# Fitting a nanobody to the helical surface of RecX

A charged helical surface poses a chemical dilemma: water already solvates it well, so a binder must compensate for each polar group it covers. The target here is the regulatory protein RecX from a Gemmatimonadales bacterium, and the binder is a 117-residue nanobody.

Target sequence: MGLTLLHVDHPAALPDRASITALEPDPVRPATVHVWVDGRRFCTVPVEALRDAGLTVGSAVDRAAAAELGRAADREAAFRTALRALERRAFSANDLARRLVRKGHPPQAVDHAIERLNAVGLLDDARYAAQFVEVYSARGRGPVRLRADLRRRGVGSDVIDRALAEQFPPGTDLKAQTVALAKKRAAQLGDLSHGVKRRRLLAYLARRGFRGSEVLEAVNEVLMQPASGSDS

Starting nanobody: QWQLVESGGGLVQAGGSLRLSCTASGFTVSTEVMGWYRQTAGNEREWVAFILRTGVTIYADSVKGRFTISRDNAKNTVYLQMNSLKPEDTAVYYCAAFDSTTGGESWGQGTPVTVSS

Predicted structure:
Amino acid sequence: MGLTLLHVDHPAALPDRASITALEPDPVRPATVHVWVDGRRFCTVPVEALRDAGLTVGSAVDRAAAAELGRAADREAAFRTALRALERRAFSANDLARRLVRKGHPPQAVDHAIERLNAVGLLDDARYAAQFVEVYSARGRGPVRLRADLRRRGVGSDVIDRALAEQFPPGTDLKAQTVALAKKRAAQLGDLSHGVKRRRLLAYLARRGFRGSEVLEAVNEVLMQPASGSDS
Amino acid sequence: QWQLVESGGGLVQAGGSLRLSCTASGFTVSTEVMGWYRQTAGNEREWVAFILRTGVTIYADSVKGRFTISRDNAKNTVYLQMNSLKPEDTAVYYCAAFDSTTGGESWGQGTPVTVSS
């Protein structure tokens, strides 16, 4: 569920004269350090945050230092949550950011995490969209459906346009695919009147994201074949 | 000092539209994380939408598809376009800015929105 303020204590929780009593490297991720203040676990930050602040064991932690450590801890928590999410599946930048905010990460920490992931290539909406279109077009989704699917996933319209143009260049003929889908669906409809079959096939192809004259031609072709089952 | 001034609130019928504006001074809206929150009587403020420095936009589930956050860098202004308004959208709406360097927060005074059924 929500992990609000993960591994972060805020400066208002510290006494006036607090000091670092221990710096404990994380046993799994040694570039990450657990900071102890006055004998209590305070936050978890990258080692660079301590270096940049000039903090070592024995250092006093005033309000400004505590705030800087808190911000570093927030950024690290958001980034680590994002990495765990990406291990399970691909995300667009918008969807990943939304997930992090919903889990309670501060918006500036989310912004920083997205920036880091873009910089190292772990987030790339163009690559995400291209892979999505390739996979789901092979599973029979048409261009109208693919556009709607990517829009729901927060991908920008220019990125969607480019991904669809790559998969469906101008002059692409979708008729054979549309006929194959209509034929397969018609076989599942059983003993229905011509008019009922026509309406159901048109609705089916529309839901799968196909539109235009290819759809009408495909449905008419499938339903006008006197022995459509015998042409296999 | 960072200052945020909201405008555009008011009374509107359910199904209607309203555009809130948030004009910033003391900083540039494109270099910081900007957001909109709302608060109903007796409840804590809840986030509505954010726009990140990269232009990434984030929406709460209750408003996704109906509300759009955007910014106009020339006017140093962030907008919340609210369409298909419902009575449950009635709240005081607050603009927020989050300093990317310090982590500090700045808030506007709020602009009330009432959606009549």

Every structure and outcome below comes from computation, not measurement. Numbering is sequential along each chain rather than by antibody convention, and mutations always belong to the binder. The starting design, which has no reliably predicted binding position, is the first running best.

## Val33→Ile, Val56→Ala and Thr101→Asn

This mutant, altered once in each of the binding loops CDR1, CDR2 and CDR3, looks like a step backward in the prediction. Neither it nor its parent docks convincingly, so no contact explains the difference. The starting design stays.

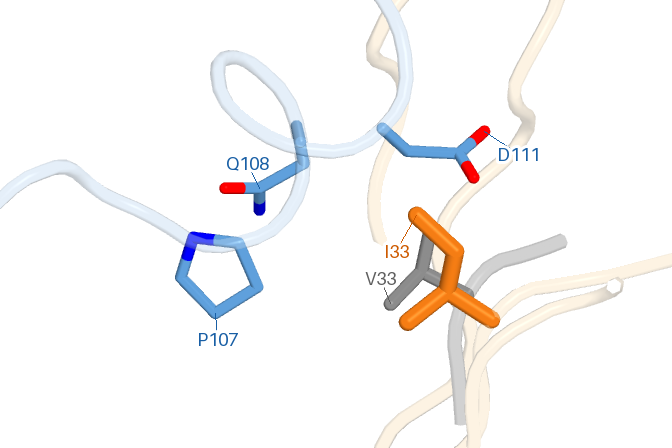
Val33→Ile near target Pro107, Gln108 and Asp111, with the old side chain gray, the new one orange and target residues blue. The close-ups each come from a single predicted structure, whose polar contacts are dashed; some don't hold up in repeat predictions, and the text doesn't count them.

## Val33→Ile and Ser100→Tyr

With Val33→Ile and Ser100→Tyr, the calculation flags a possible loss of affinity. Both side chains grow, but the binder's placement remains uncertain and the cause cannot be traced. Neither mutation is kept.

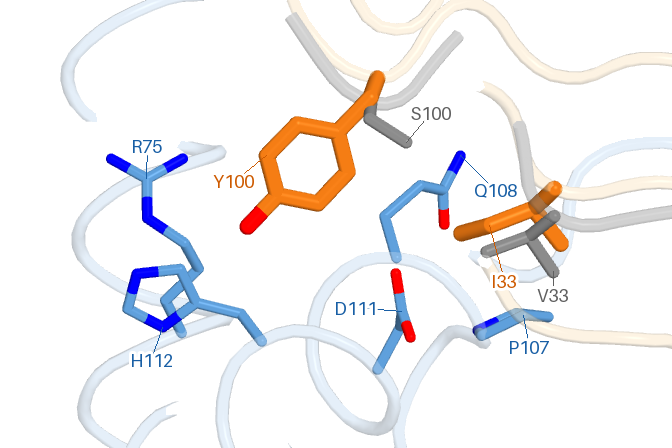
Val33→Ile and Ser100→Tyr with target Arg75, Pro107, Gln108, Asp111 and His112.

## Thr54→Leu, Tyr59→Asp and Thr101→Tyr

Together, these mutations are predicted to favor binding, and a defined complex emerges. In CDR2, Leu54 rests against target Glu115 and Asn118, while binder Asp59 forms a salt bridge and a backbone hydrogen bond with target Arg98. Tyr101 in CDR3 finds no lasting partner.

Pairing a carboxylate with arginine plausibly helps orient the binder, though no mutation is tested alone. This mutant becomes the running best.

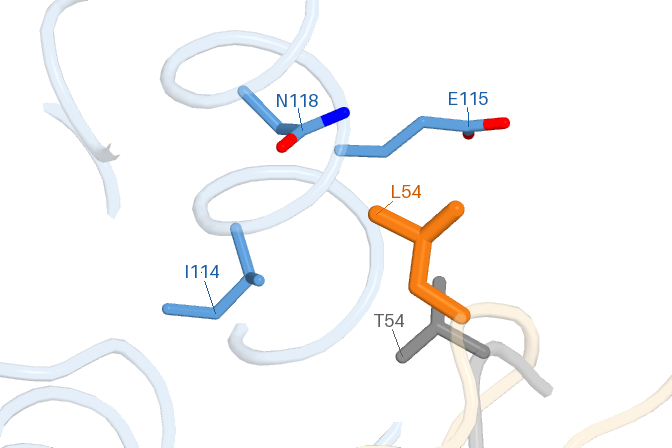
Thr54→Leu beside target Ile114, Glu115 and Asn118.

## Phe50→Val and Asp59→Trp

Relative to the running best, Phe50→Val with Asp59→Trp greatly weakens the predicted association. Binder Phe50 lies against target Pro107, which valine may be too short to reach, and tryptophan cannot reproduce the salt bridge to target Arg98. Either loss could explain why the mutant has no dependable placement. It is discarded.

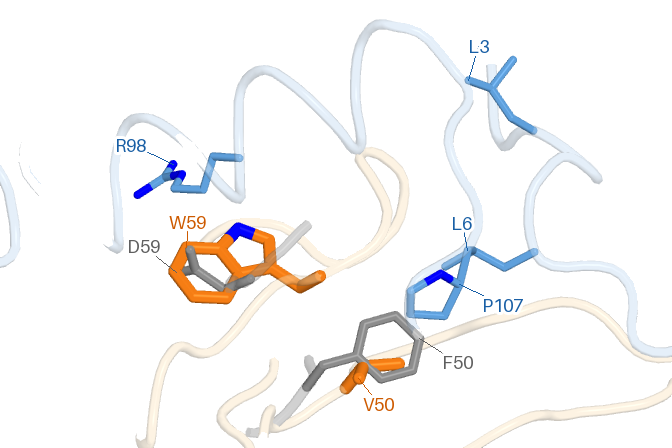
Phe50→Val and Asp59→Trp with target Leu3, Leu6, Arg98 and Pro107.

## Leu52→Arg, Leu54→His and Phe98→Val

The modelled grip of this triple mutant loosens sharply. In the running best, binder Leu52 meets target Asp111, binder Leu54 meets target Glu115 and Asn118, and binder Phe98 meets target Leu3 and Gln108. Arginine and histidine might seem natural partners for those acids, yet the docking becomes uncertain, perhaps because packing matters more here than charge. All three mutations are dropped.

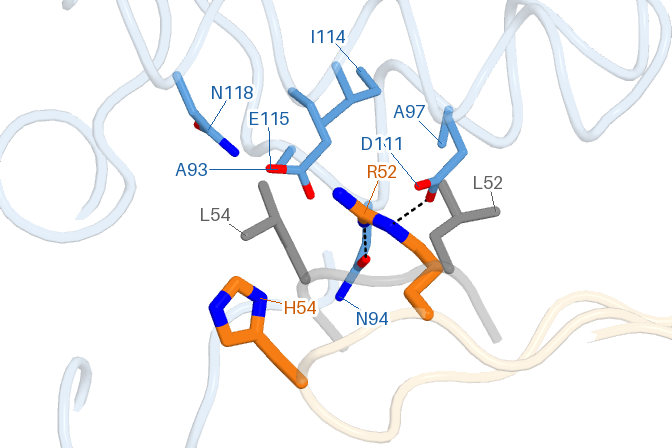
Leu52→Arg and Leu54→His among target residues including Ala97, Asp111, Ile114, Glu115 and Asn118.

## Phe98→Gln

Carrying Phe98→Gln alone, the nanobody is expected to bind less readily. A flexible amide replaces the ring that lies against target Leu3 and Gln108, and no clear binding geometry survives. The broad nonpolar face appears to help seat CDR3, and phenylalanine stays.

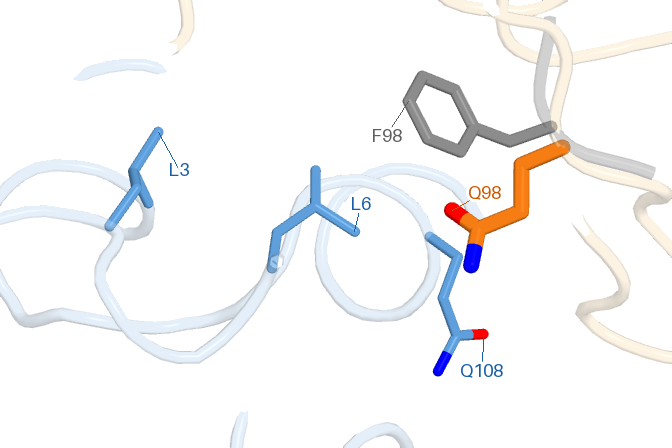
Phe98→Gln near target Leu3, Leu6 and Gln108.

## Asp99→Gln and Thr102→Asp

The Asp99→Gln, Thr102→Asp mutant looks like a wash in the calculation. Binder Asp99 has no consistent partner, and glutamine only grazes target Gln108. Binder Thr102 makes a backbone hydrogen bond to target Arg71, whereas aspartate merely brushes that residue. Nearby opposite charges do not guarantee a salt bridge. The running best stands.

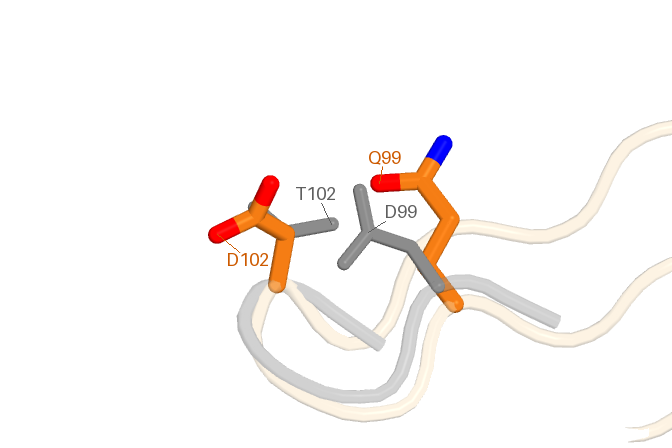
Asp99→Gln and Thr102→Asp, with no target residue close enough to draw.

## Leu54→Val, Phe98→Ser and Glu105→Ala

For these three mutations, the prediction signals a possible drop in affinity. Binder Val54 gives up leucine's packing against target Glu115 and Asn118, only skimming target Asp111 and Ile114. Binder Ser98 touches and hydrogen-bonds to target Gln108 but loses target Leu3, while binder Ala105 loses glutamate's faint contact with that same leucine. The new hydrogen bond apparently cannot repay the lost surface, and the mutant is set aside.

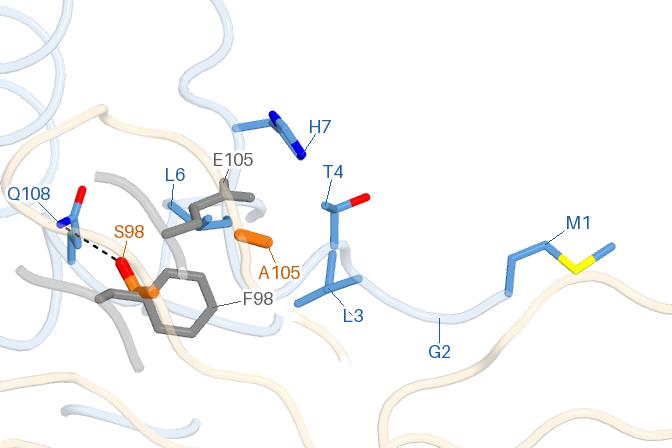
Phe98→Ser and Glu105→Ala with target residues including Leu3, Leu6 and Gln108.

## Leu54→Thr and Val56→Ala

Within CDR2, Leu54→Thr and Val56→Ala are computed to disfavor binding. Threonine holds none of leucine's contacts, and alanine retains target Asn94 but loses target Ala93. The binder shifts, bringing its Val33 against target Pro107 and breaking the salt bridge between its Asp59 and target Arg98. The larger side chains may therefore brace the loop, and both are retained.

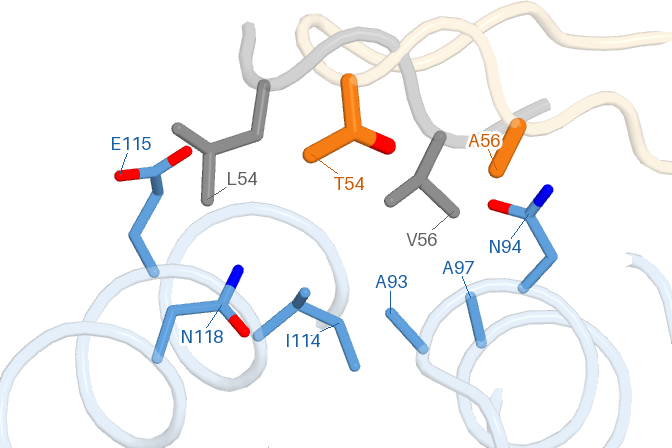
Leu54→Thr and Val56→Ala with target Ala93, Asn94, Ala97, Ile114, Glu115 and Asn118.

## Val56→Ile and Gly103→Phe

Compared with the running best, Val56→Ile with Gly103→Phe strengthens the modelled association. Isoleucine keeps valine's partners, target Ala93 and Asn94. Where glycine scarcely reaches target Arg71 and Gln108, phenylalanine spreads across target Arg71, Arg75, Gln108, Ala109 and His112, with a backbone hydrogen bond to the glutamine. Binder Ser100 gains a backbone hydrogen bond to target His112, although binder Leu54 slips off target Asn118.

An aromatic ring can lie along the carbon stems of polar side chains, making it the likelier contributor, but its effect is not isolated. Both mutations are carried forward.

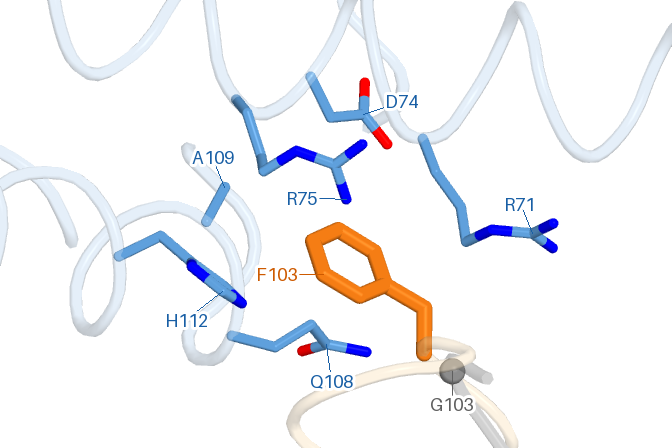
Gly103→Phe among target Arg71, Asp74, Arg75, Gln108, Ala109 and His112.

## Leu52→Phe

The predicted grip of the Leu52→Phe mutant tightens markedly. Leucine contacts only target Asp111, while phenylalanine also reaches target Ala97, Val110 and Ile114. The ring probably fills a nonpolar patch that leucine leaves partly uncovered.

Elsewhere, binder Leu54 regains target Asn118, binder Ile58 takes over from Ile56 against target Asn94, and binder Gly104 adds a backbone hydrogen bond to target Gln108. This mutant becomes the running best.

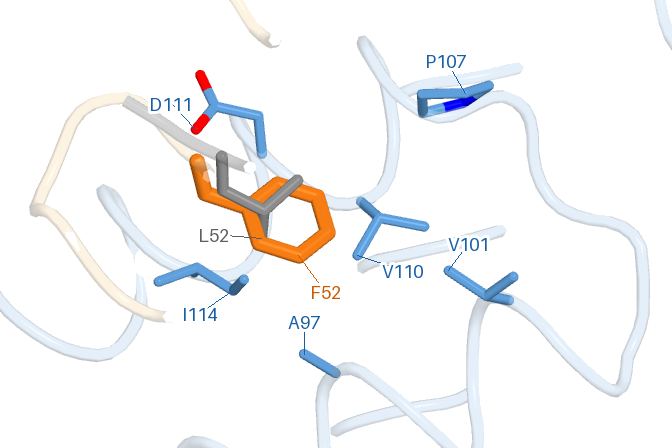
Leu52→Phe with target Ala97, Val101, Pro107, Val110, Asp111 and Ile114.

## Phe52→Lys

With Phe52→Lys, the nanobody is predicted to bind far less readily, and its position becomes indeterminate. Lysine could in principle pair with target Asp111, but it sacrifices the ring and would bring a charge beside target Ala97, Val110 and Ile114. The cost of stripping water from that charge probably adds to the lost packing. Phenylalanine stays.

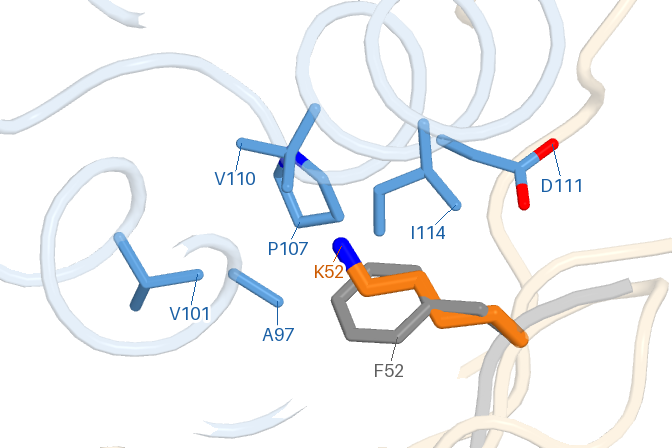
Phe52→Lys laid onto the earlier design's pose, with target Ala97, Val101, Pro107, Val110, Asp111 and Ile114.

## Phe98→Tyr and Thr102→Ile

The Phe98→Tyr, Thr102→Ile mutant looks like a setback in the model. Tyrosine preserves the ring's current contacts with target Pro107 and Gln108. Isoleucine, however, trades the backbone hydrogen bond to target Arg71 for a glancing touch, and binder Lys64 leaves target Arg98. Since that bond also disappears in the neutral mutant containing Thr102→Asp, its loss is an incomplete explanation. Neither mutation is adopted.

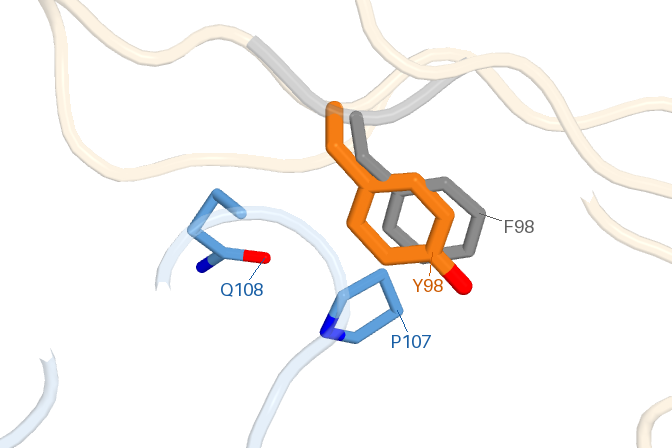
Phe98→Tyr beside target Pro107 and Gln108.

## Thr57→His

Thr57→His registers as possibly neutral for predicted affinity. The hydrogen bond to target Asn94 persists, presumably because it uses the backbone. Binder Lys64 again loses its contact with target Arg98, without evident cost. Threonine is retained.

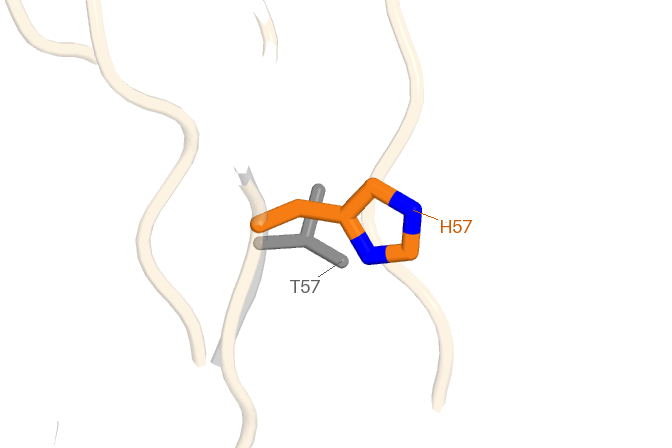
Thr57→His, with no target residue near enough to show.

## Gly104→Arg

Within CDR3, Gly104→Arg has a roughly neutral influence on computed binding. The backbone hydrogen bond to target Gln108 fades to a marginal contact, and binder Lys64 parts from target Arg98. The contacts do not reveal why these losses cost so little. The running best is unchanged.

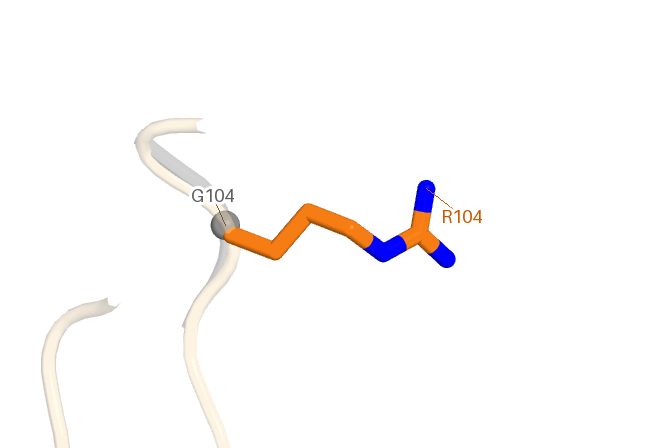
Gly104→Arg, with no target residue within drawing range.

## What the predictions favor

The best design overall combines Leu52→Phe, Thr54→Leu, Val56→Ile, Tyr59→Asp, Thr101→Tyr and Gly103→Phe. It is predicted to bind far better than the start, through a confidently modelled interface.

Final nanobody: QWQLVESGGGLVQAGGSLRLSCTASGFTVSTEVMGWYRQTAGNEREWVAFIFRLGITIDADSVKGRFTISRDNAKNTVYLQMNSLKPEDTAVYYCAAFDSYTFGESWGQGTPVTVSS

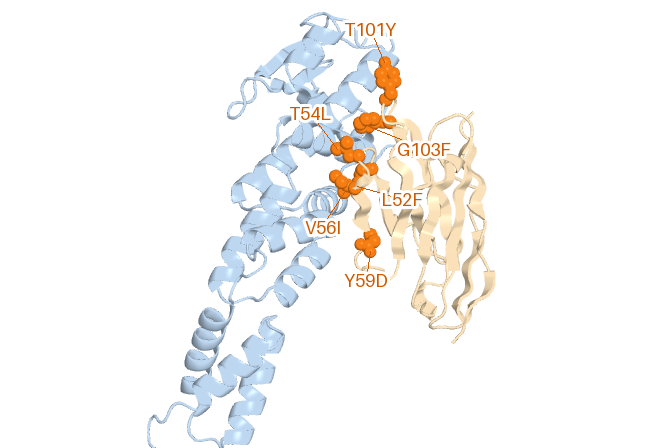
The final complex, with RecX pale blue, the nanobody pale orange and side chains that differ from the start as orange spheres.

The predictions favor nonpolar packing flanked by salt bridges. The clearest preferences are for phenylalanine at binder position 52, over target Ala97, Val110 and Ile114, and at binder position 98, against target Pro107 and Gln108. Combined mutations also support binder Phe50, Phe103 and Leu54, with valine or isoleucine at position 56. Binder Trp47 and Ile58 extend the packing over target Val101.

The favored charges have specific partners. Binder Asp59 pairs with target Arg98, binder Asp61 with target Arg98 and Arg102, and binder Arg53 with target Asp111 and Glu115, although none is tested alone. Binder positions 57 and 104 tolerate the substitutions tried.

The predictions discourage shrinking the packing side chains, giving up the binder's acid at position 59, or placing a positive charge at its position 52 simply because a target acid lies nearby.